Q: What kind of surface does this minibinder cover on its target, receptor-like protein 4 from Ziziphus jujuba?

A: It covers a short, partly acidic strand and a neighbouring patch of loops and helix rich in leucine and isoleucine. All structures and outcomes here are computed predictions, untested by experiment.

Q: The target sequence is: MSNEPSLWRFATFNFLLYFFLIWLLSSQLIKFQIVADQFLYDDDVSALEKIADDLGWTVDGGFNNETCNVNSSHYVAAINCNCSFENSTRCRINEIDGSLISERLTGIIPVELANLTYLQSLDLAYNELGGIIPAELGNLKFLSEIDLSGNKLTGKIPDTLGNLIPQISEERN

The starting binder is: MKIIVFMNEEDALKAALERIDELDGDDYVVEYFTLETEDGEIEVVKVSTDDGDDDKTVYFLYRKEE

Backbone model:
């Protein structure tokens, strides 16, 4: 194999340039994905603000429509969202995972949870929450799992929790 | 306590049995009752421990199949 430095360097240069261009294209695709943000509906944001206040949950910078956006400085890991609305550009809160809340909550279980109409799972276990389980949770037609273990709650489960089981004739996603 | 809702009786009772197995030598208590709704009665299986520790209590909710 003859050493022809100019030919070998030319082929090597084109190969490296090709990988560099692929790397740049990958970076642009990553940036494009970041720019395609998904926004939480305003009525869910408003409900979440009231819920956090009643829970005694303080979040730096508060909540806004970027709360579900993992690329935002306003992202809150304890709030999970279904972002399949409006061609995957809008979100509804479907889960509150209290195990990802770094502080111990000392408030109450708020009635405003019933305003998160797509909520499926509520985990507020191992906090210092007091009071009762509000009957309004029975209004949440998609709610199927509630974990309130390790709190200071009183009273029995409300009869309205029987409403969480859907009617046969209702359409579900 | 924990509350879990099922679409059918079979899945709810299976989960209740799995919960009993998870209680690993604890004296467990199983209670049955109903919740009345506008659309009929909802069955509840409450699995707890004999000492009444609310942290170990799970409610399994389902509609009874005929």
């Amino acid at each position: 194999m003859s050493n022809e430095p100019s030919l070998w360097r030319f082929a090597t240069f084109n190969f490296l340039l090709y990988f560099f261009l692929i790397w740049l294209l990958s970076s642009q695709l990553i940036k494009f994905q970041i720019v395609a943000d998904q926004f939480l509906y305003d009525d869910d944001v408003s409900a979440l603000e009231k819920i956090a206040d009643d829970l005694g949950w303080t979040v730096d910078g508060g909540f806004n429509n970027e709360t579900c956006n993992v690329n935002s400085s306003h992202y809150v890991a304890a709030i999970n969202c279904n972002c399949s609305f409006e061609n995957s550009t809008r979100c509804r809160i479907n889960e509150i995972d209290g195990s990802l809340i770094s502080e111990r909550l000392t408030g109450i279980i708020p009635v405003e949870l019933a305003n998160l109409t797509y909520l499926q799972s509520l985990d507020l276990a191992y906090n210092e929450l007091g009071g009762i389980i509000p009957a309004e949770l029975g209004n949440l037609k998609f709610l199927s799992e509630i974990d309130l273990s390790g709190n200071k709650l009183t009273g029995k489960i409300p009869d309205t929790l029987g409403n969480l089981i859907p009617q046969i004739s209702e359409e579900r996603n | 306590m924990k509350i879990i809702v099922f679409m059918n009786e079979e899945d709810a009772l299976k989960a209740a049995l799995e919960r009993i197995d998870e209680l690993d030598g604890d004296d467990y208590v199983v209670e049955y009752f109903t919740l009345e709704t506008e659309d009929g009665e909802i069955e509840v299986v409450k699995v707890s421990t004999d000492d009444g520790d609310d942290d170990k209590t799970v409610y399994f909710l389902y509609r009874k199949e005929e």

How do they fit together?

A: The binder's Met1, Ile3 and Val5 form backbone hydrogen bonds along the target's Ser144 to Ser149, pairing the chains like strands of a sheet. Binder residues Leu35, Thr37, Asn-free loop aside, Ile42, Tyr59 and Leu61 meet the target between Ile157 and Ile165. Each step is compared with the working design, the best one so far.

Q: What does Leu35→Glu do to binding?

A: It is predicted to impair binding severely. Leu35, on the binder's second strand, rests against the target's Asp159 and Gly162, whereas the glutamate variant has no reliable placement on the target. Trading a nonpolar contact for a negative charge beside an aspartate is a likely cause. Leucine stays.

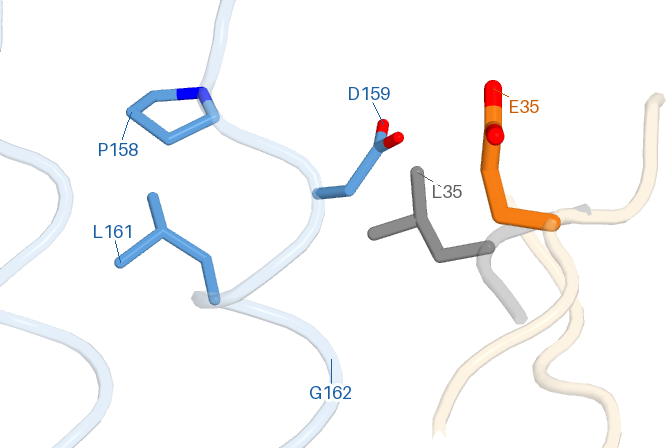
Leu35→Glu near target Pro158, Asp159, Leu161 and Gly162, with the old side chain gray, the new one orange and target residues blue. Dashes in these pictures mark polar contacts in a single prediction; the text goes by what most predictions agree on, which may be fewer bonds.

Q: Does Lys2→Glu weaken or strengthen the association?

A: It weakens it greatly in the prediction. Lys2, on the binder's first strand, lies against the target's Glu145 and Asp147 and forms a salt bridge with Glu145. With glutamate, the model cannot settle on a bound arrangement, probably because attraction to those acids turns into repulsion. The mutation is dropped.

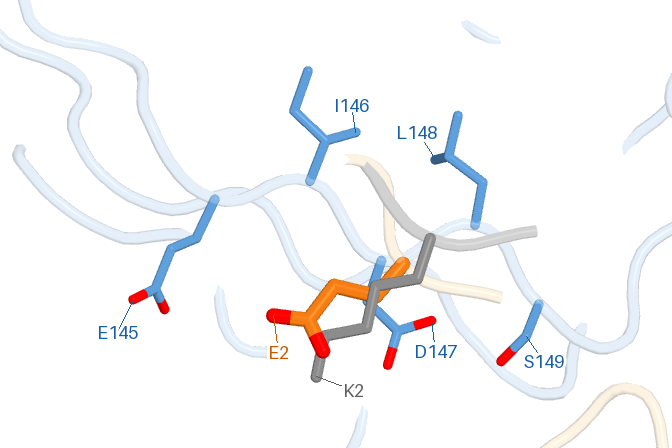
Lys2→Glu beside the target stretch from Glu145 to Ser149.

Q: True or false: Thr37→Ser/Asp39→Asn would cost the binder some binding.

A: False; it gains predicted binding. On the binder's second strand, Thr37 touches the target's Gly162; serine keeps that contact and also reaches Asn163, hydrogen bonding to it. In the following loop, Asp39 leans on the target's Gln167, while asparagine instead bonds to the backbone of Asn163. The binder's Glu38 adds a bond to Asn163 through its own backbone. This polar network plausibly explains the gain, though neither mutation can be credited alone. Both enter the working design.

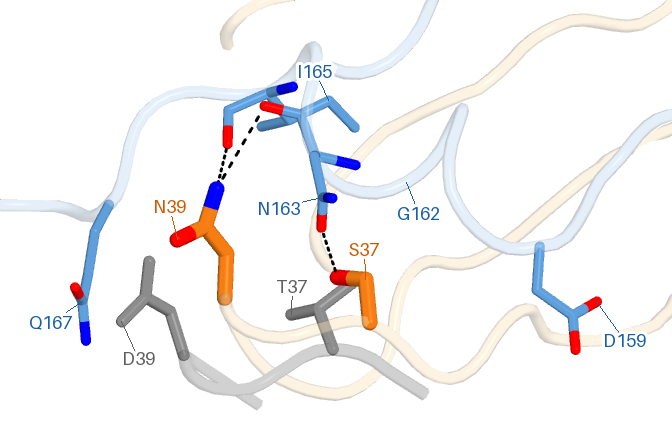
Thr37→Ser/Asp39→Asn with target Asp159, Gly162, Asn163, Ile165 and Gln167.

Q: If the binder carried Glu41→Arg, would its binding get stronger?

A: Yes, it is expected to get stronger. Glu41, on the binder's third strand, has no consistent contact with the target, and arginine only grazes the target's Gly162. Elsewhere, the binder's Leu35 gains contact with Ile157, while Ser37 loses its close packing against Asn163. These small shifts do not clearly explain the gain, although making an acidic binder less negative may suit a surface with acids of its own. Arg41 is carried forward.

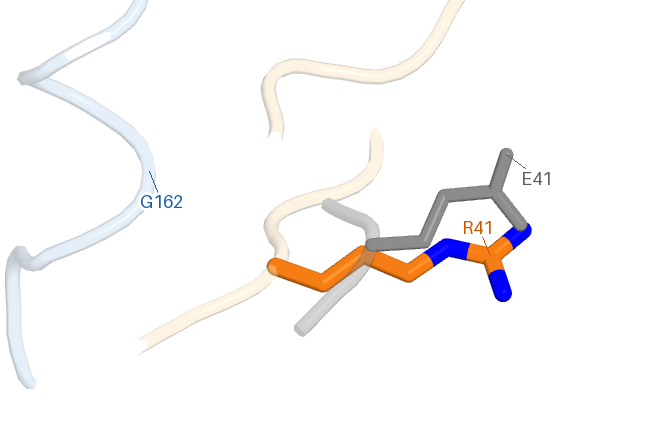
Glu41→Arg near target Gly162.

Q: Up, down or flat: binding after Lys2→Phe?

A: Down, and steeply, by the prediction. In the working design, the binder's Lys2 lies against the target's Asp147. Phenylalanine touches both Asp147 and Glu145, so lost contact is not the explanation. More likely, an uncharged ring is a poor partner for carboxylates that a lysine can complement. Lysine remains.

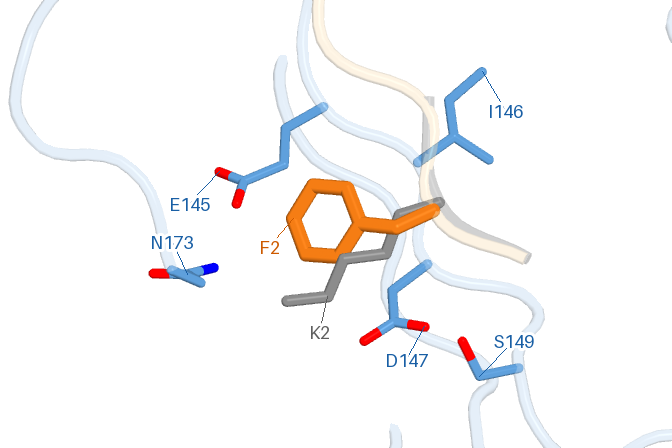
Lys2→Phe with target Glu145, Ile146, Asp147, Ser149 and Asn173.

Q: Would Ile3→Leu/Leu35→Lys help or hurt the interaction?

A: The model says it would hurt badly. The binder's Ile3 pairs its backbone with the target's Ile146 and nestles among Ile146, Ile157 and Leu161, while Leu35 meets Ile157 and Asp159. The variant yields no trustworthy complex. Leucine branches differently from isoleucine and may fit less well, and lysine brings charge next to nonpolar Ile157. Either or both could be responsible, and neither is kept.

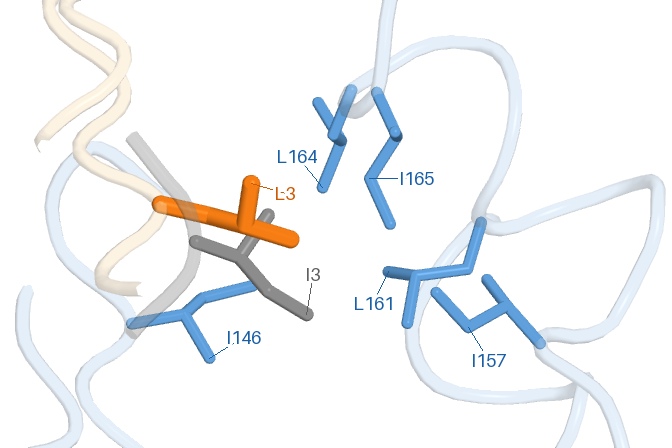
The Ile3→Leu mutation with target Ile146, Ile157, Leu161, Leu164 and Ile165.

Q: What is the effect of Ser37→Lys on binding?

A: It sharply impairs modelled binding. The binder's Ser37 hydrogen bonds to the target's Asn163, and with lysine the docking becomes uncertain. A long, charged side chain may be unable to reproduce that short-range bond in the space beside the target's helix. Serine is retained.

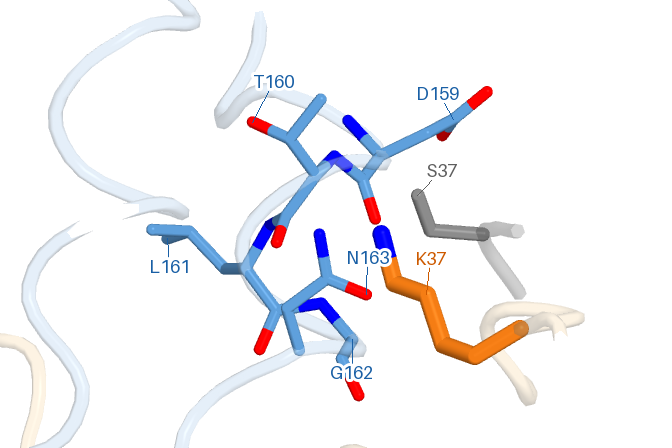
Ser37→Lys, overlaid on the working design's pose, beside target Asp159 to Asn163.

Q: Does Ile42→Ala strengthen the association or weaken it?

A: It strengthens the computed association a great deal. Ile42, on the binder's third strand, now sits against the target's Gly162; alanine contacts Ile165 instead. Next door, the binder's Arg41 gains a backbone-to-backbone hydrogen bond with Ile165, although Met7 loses touch with the target's Pro166. The smaller side chain seems to let the backbones approach each other while still offering Ile165 a nonpolar partner. Ala42 joins the working design.

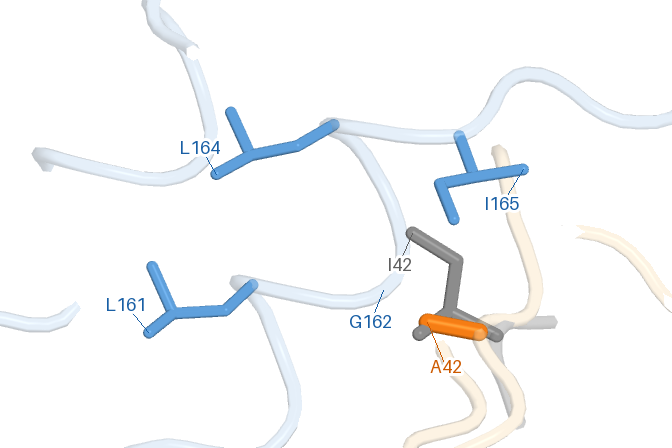
Ile42→Ala with target Leu161, Gly162, Leu164 and Ile165.

Q: True or false: Ala42→Ser would sacrifice some binding.

A: True, predicted binding is lost. Serine gives up alanine's contact with the target's Ile165 and hydrogen bonds to the backbone of Gly162. The binder's Met7 returns to Pro166 and Leu35 shifts from Ile157 to Gly162, but Arg41 loses its backbone bonds to Gly162 and Ile165. The new hydroxyl bond apparently does not repay what it displaces, suggesting that this position should be nonpolar as well as small. Alanine stays.

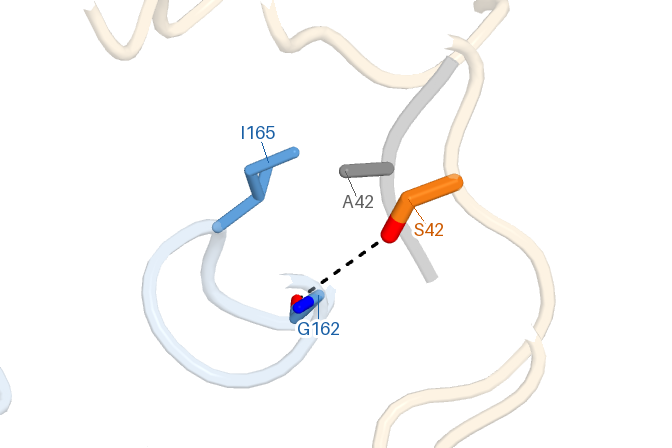
Ala42→Ser with target Gly162 and Ile165.

Q: With Ser37→Thr, would binding get stronger?

A: No, it is expected to stay about the same. Threonine preserves the binder's hydrogen bond to the target's Asn163 and adds some packing against that residue. A small side chain with a hydroxyl appears to be enough here, with or without the methyl group. The working design keeps serine.

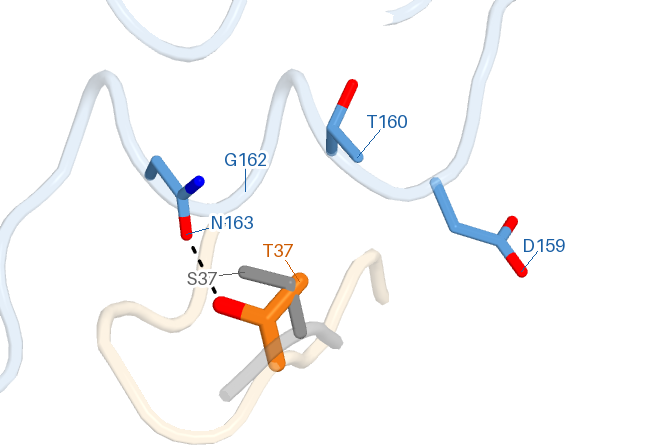
Ser37→Thr with target Asp159, Thr160, Gly162 and Asn163.

Q: After Lys2→Asn, is binding up, down or flat?

A: Far down, as modelled. The binder's Lys2 contacts the target's Asp147, whereas the asparagine variant finds no dependable position. Polarity alone seems insufficient: glutamate, phenylalanine and asparagine all lack lysine's positive charge, which is probably what this acidic strand favors. The mutation is set aside.

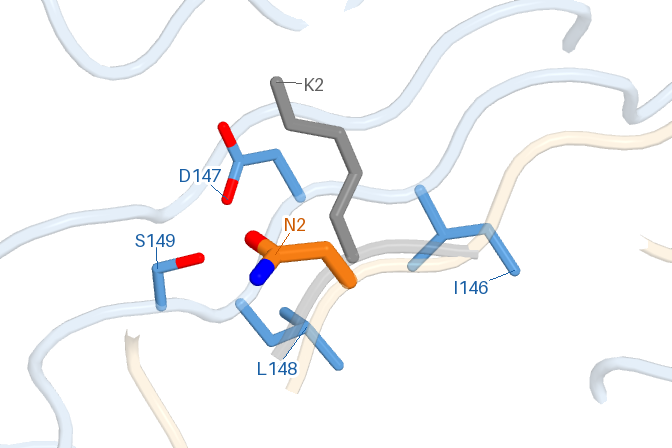
Lys2→Asn, superimposed on the working design's pose, beside target Ile146 to Ser149.

Q: Does Asp55→Leu/Leu61→Met help or hurt?

A: It hurts predicted binding heavily. Asp55, in a binder loop, hydrogen bonds to the backbone of the target's Gly150, and Leu61, on the fourth strand, rests on the target's Leu161. The variant's placement is unresolved. A leucine side chain cannot make aspartate's bond, and flexible methionine may fit less snugly, but their effects cannot be separated. Both are discarded.

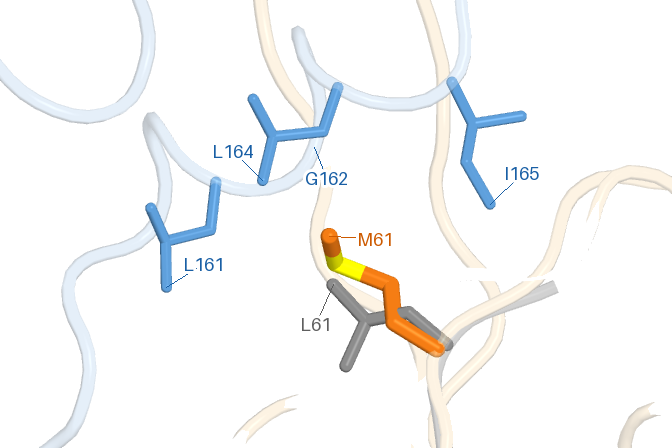
The Leu61→Met mutation, overlaid on the working design's pose, with target Leu161, Gly162, Leu164 and Ile165.

Q: How does Ile3→Thr affect binding?

A: It greatly impairs binding in the model. The binder's Ile3 meets the target's Ile146 through both backbone and side chain; with threonine, no convincing complex emerges. Threonine keeps the strand-friendly branching but is smaller and polar, so the nonpolar bulk of isoleucine probably matters. Isoleucine stays.

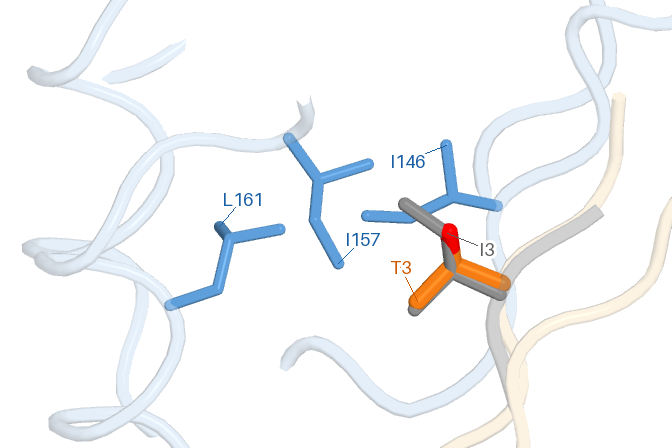
Ile3→Thr, placed on the working design's pose, with target Ile146, Ile157 and Leu161.

Q: Is the association weaker or stronger with Ile3→Val/Leu61→His?

A: Much weaker, according to the prediction. The binder's Ile3 and Leu61 contact the target's Ile146 and Leu161 respectively, and the variant cannot be positioned with any certainty. Valine removes a carbon and histidine brings a polar ring to a greasy patch. Either could spoil the fit, so this does not show that valine alone would fail. Neither is adopted.

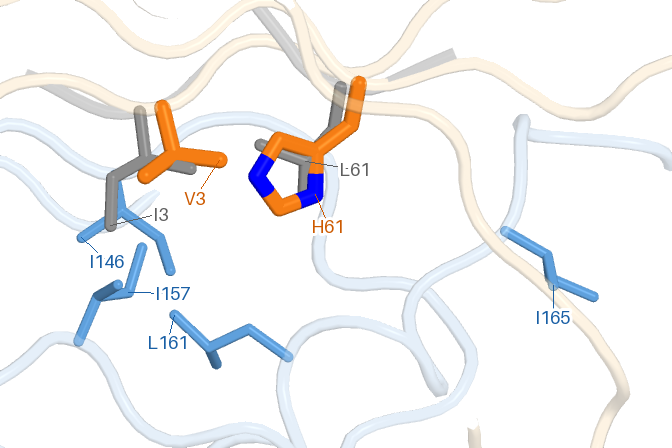
Ile3→Val/Leu61→His with target Ile146, Ile157, Leu161 and Ile165.

Q: True or false: Met1→Arg would cost binding.

A: True, and the predicted loss is large. The binder's first residue lies against the target's Ile133 and Leu148, while its backbone bonds to Leu148 and Ser149. Arginine leaves the binding mode in doubt. Its charged tip likely suits those nonpolar neighbours poorly, which could loosen the backbone pairing too. Methionine is kept.

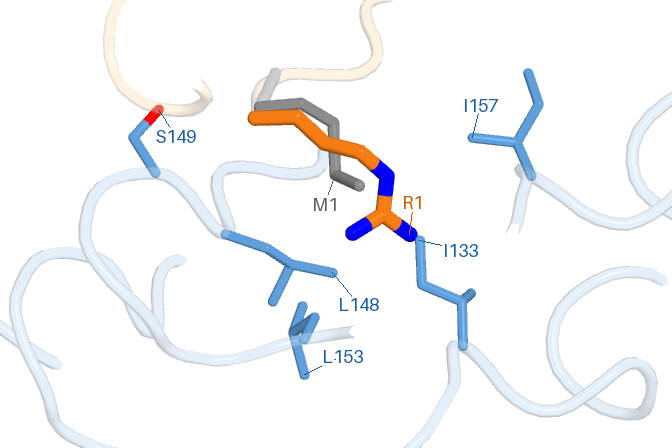
Met1→Arg, overlaid on the working design's pose, with target Ile133, Leu148, Ser149, Leu153 and Ile157.

Q: Would the binder hold on more strongly with Asp55→Ser/Tyr59→Trp?

A: No, its hold is expected to weaken drastically. The binder's Asp55 bonds to the backbone of the target's Gly150, and Tyr59, on the fourth strand, covers Ile157. The variant has no well-defined bound position. Serine may be too short for that bond, or tryptophan too bulky; the pair does not reveal which. The working design is unchanged.

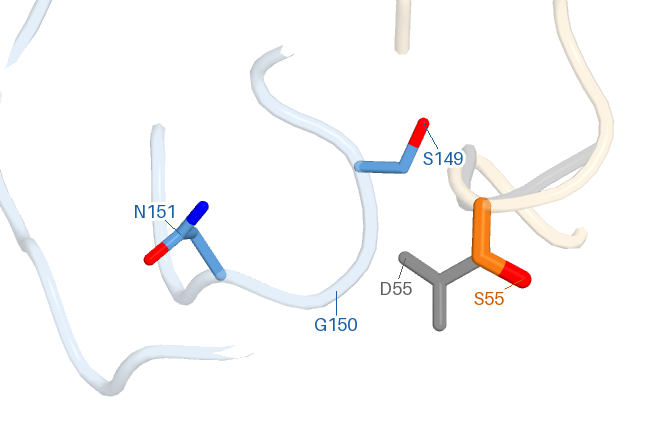
The Asp55→Ser mutation, superimposed on the working design's pose, with target Ser149, Gly150 and Asn151.

Q: Which design comes out best overall?

A: The one carrying Thr37→Ser/Asp39→Asn/Glu41→Arg/Ile42→Ala. It is predicted to bind far better than the start, with a confidently modelled interface. Its Asn39 now pairs with the backbone of the target's Gln167, and its Arg63 touches Ile165 and Ile168 and bonds to the backbone of Pro166.

Its sequence is: MKIIVFMNEEDALKAALERIDELDGDDYVVEYFTLESENGRAEVVKVSTDDGDDDKTVYFLYRKEE

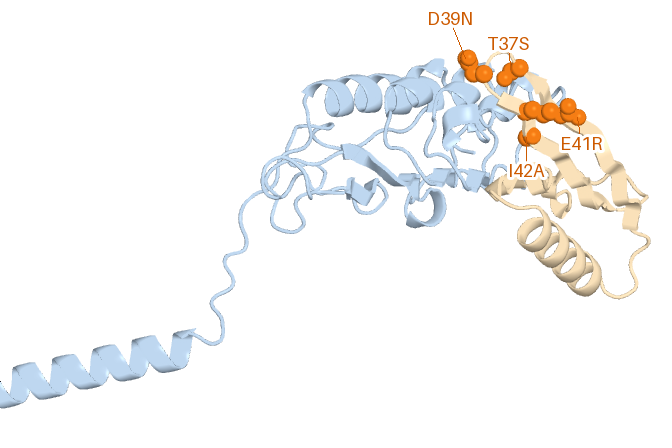
The final complex, with the target pale blue, the binder pale orange and side chains that differ from the start as orange spheres.

Q: What does this target want from a binder?

A: The predictions favor a first strand paired with the target's backbone, with nonpolar Met1 and Ile3 and a positive Lys2 facing the acidic residues. They favor nonpolar Leu35 against the target's Ile157 and Leu161, and serine or threonine at binder position 37 for Asn163. Small, nonpolar Ala42 is preferred, apparently letting Arg41 bond backbone to backbone with the target's Gly162 and Ile165. The binder's Asp55, Tyr59 and Leu61 seem worth preserving, though they are only changed in pairs. The predictions argue against charge at binder positions 1 and 35, losing the positive charge at 2, a smaller polar residue at 3, a long charged one at 37, and either bulk or a hydroxyl at 42.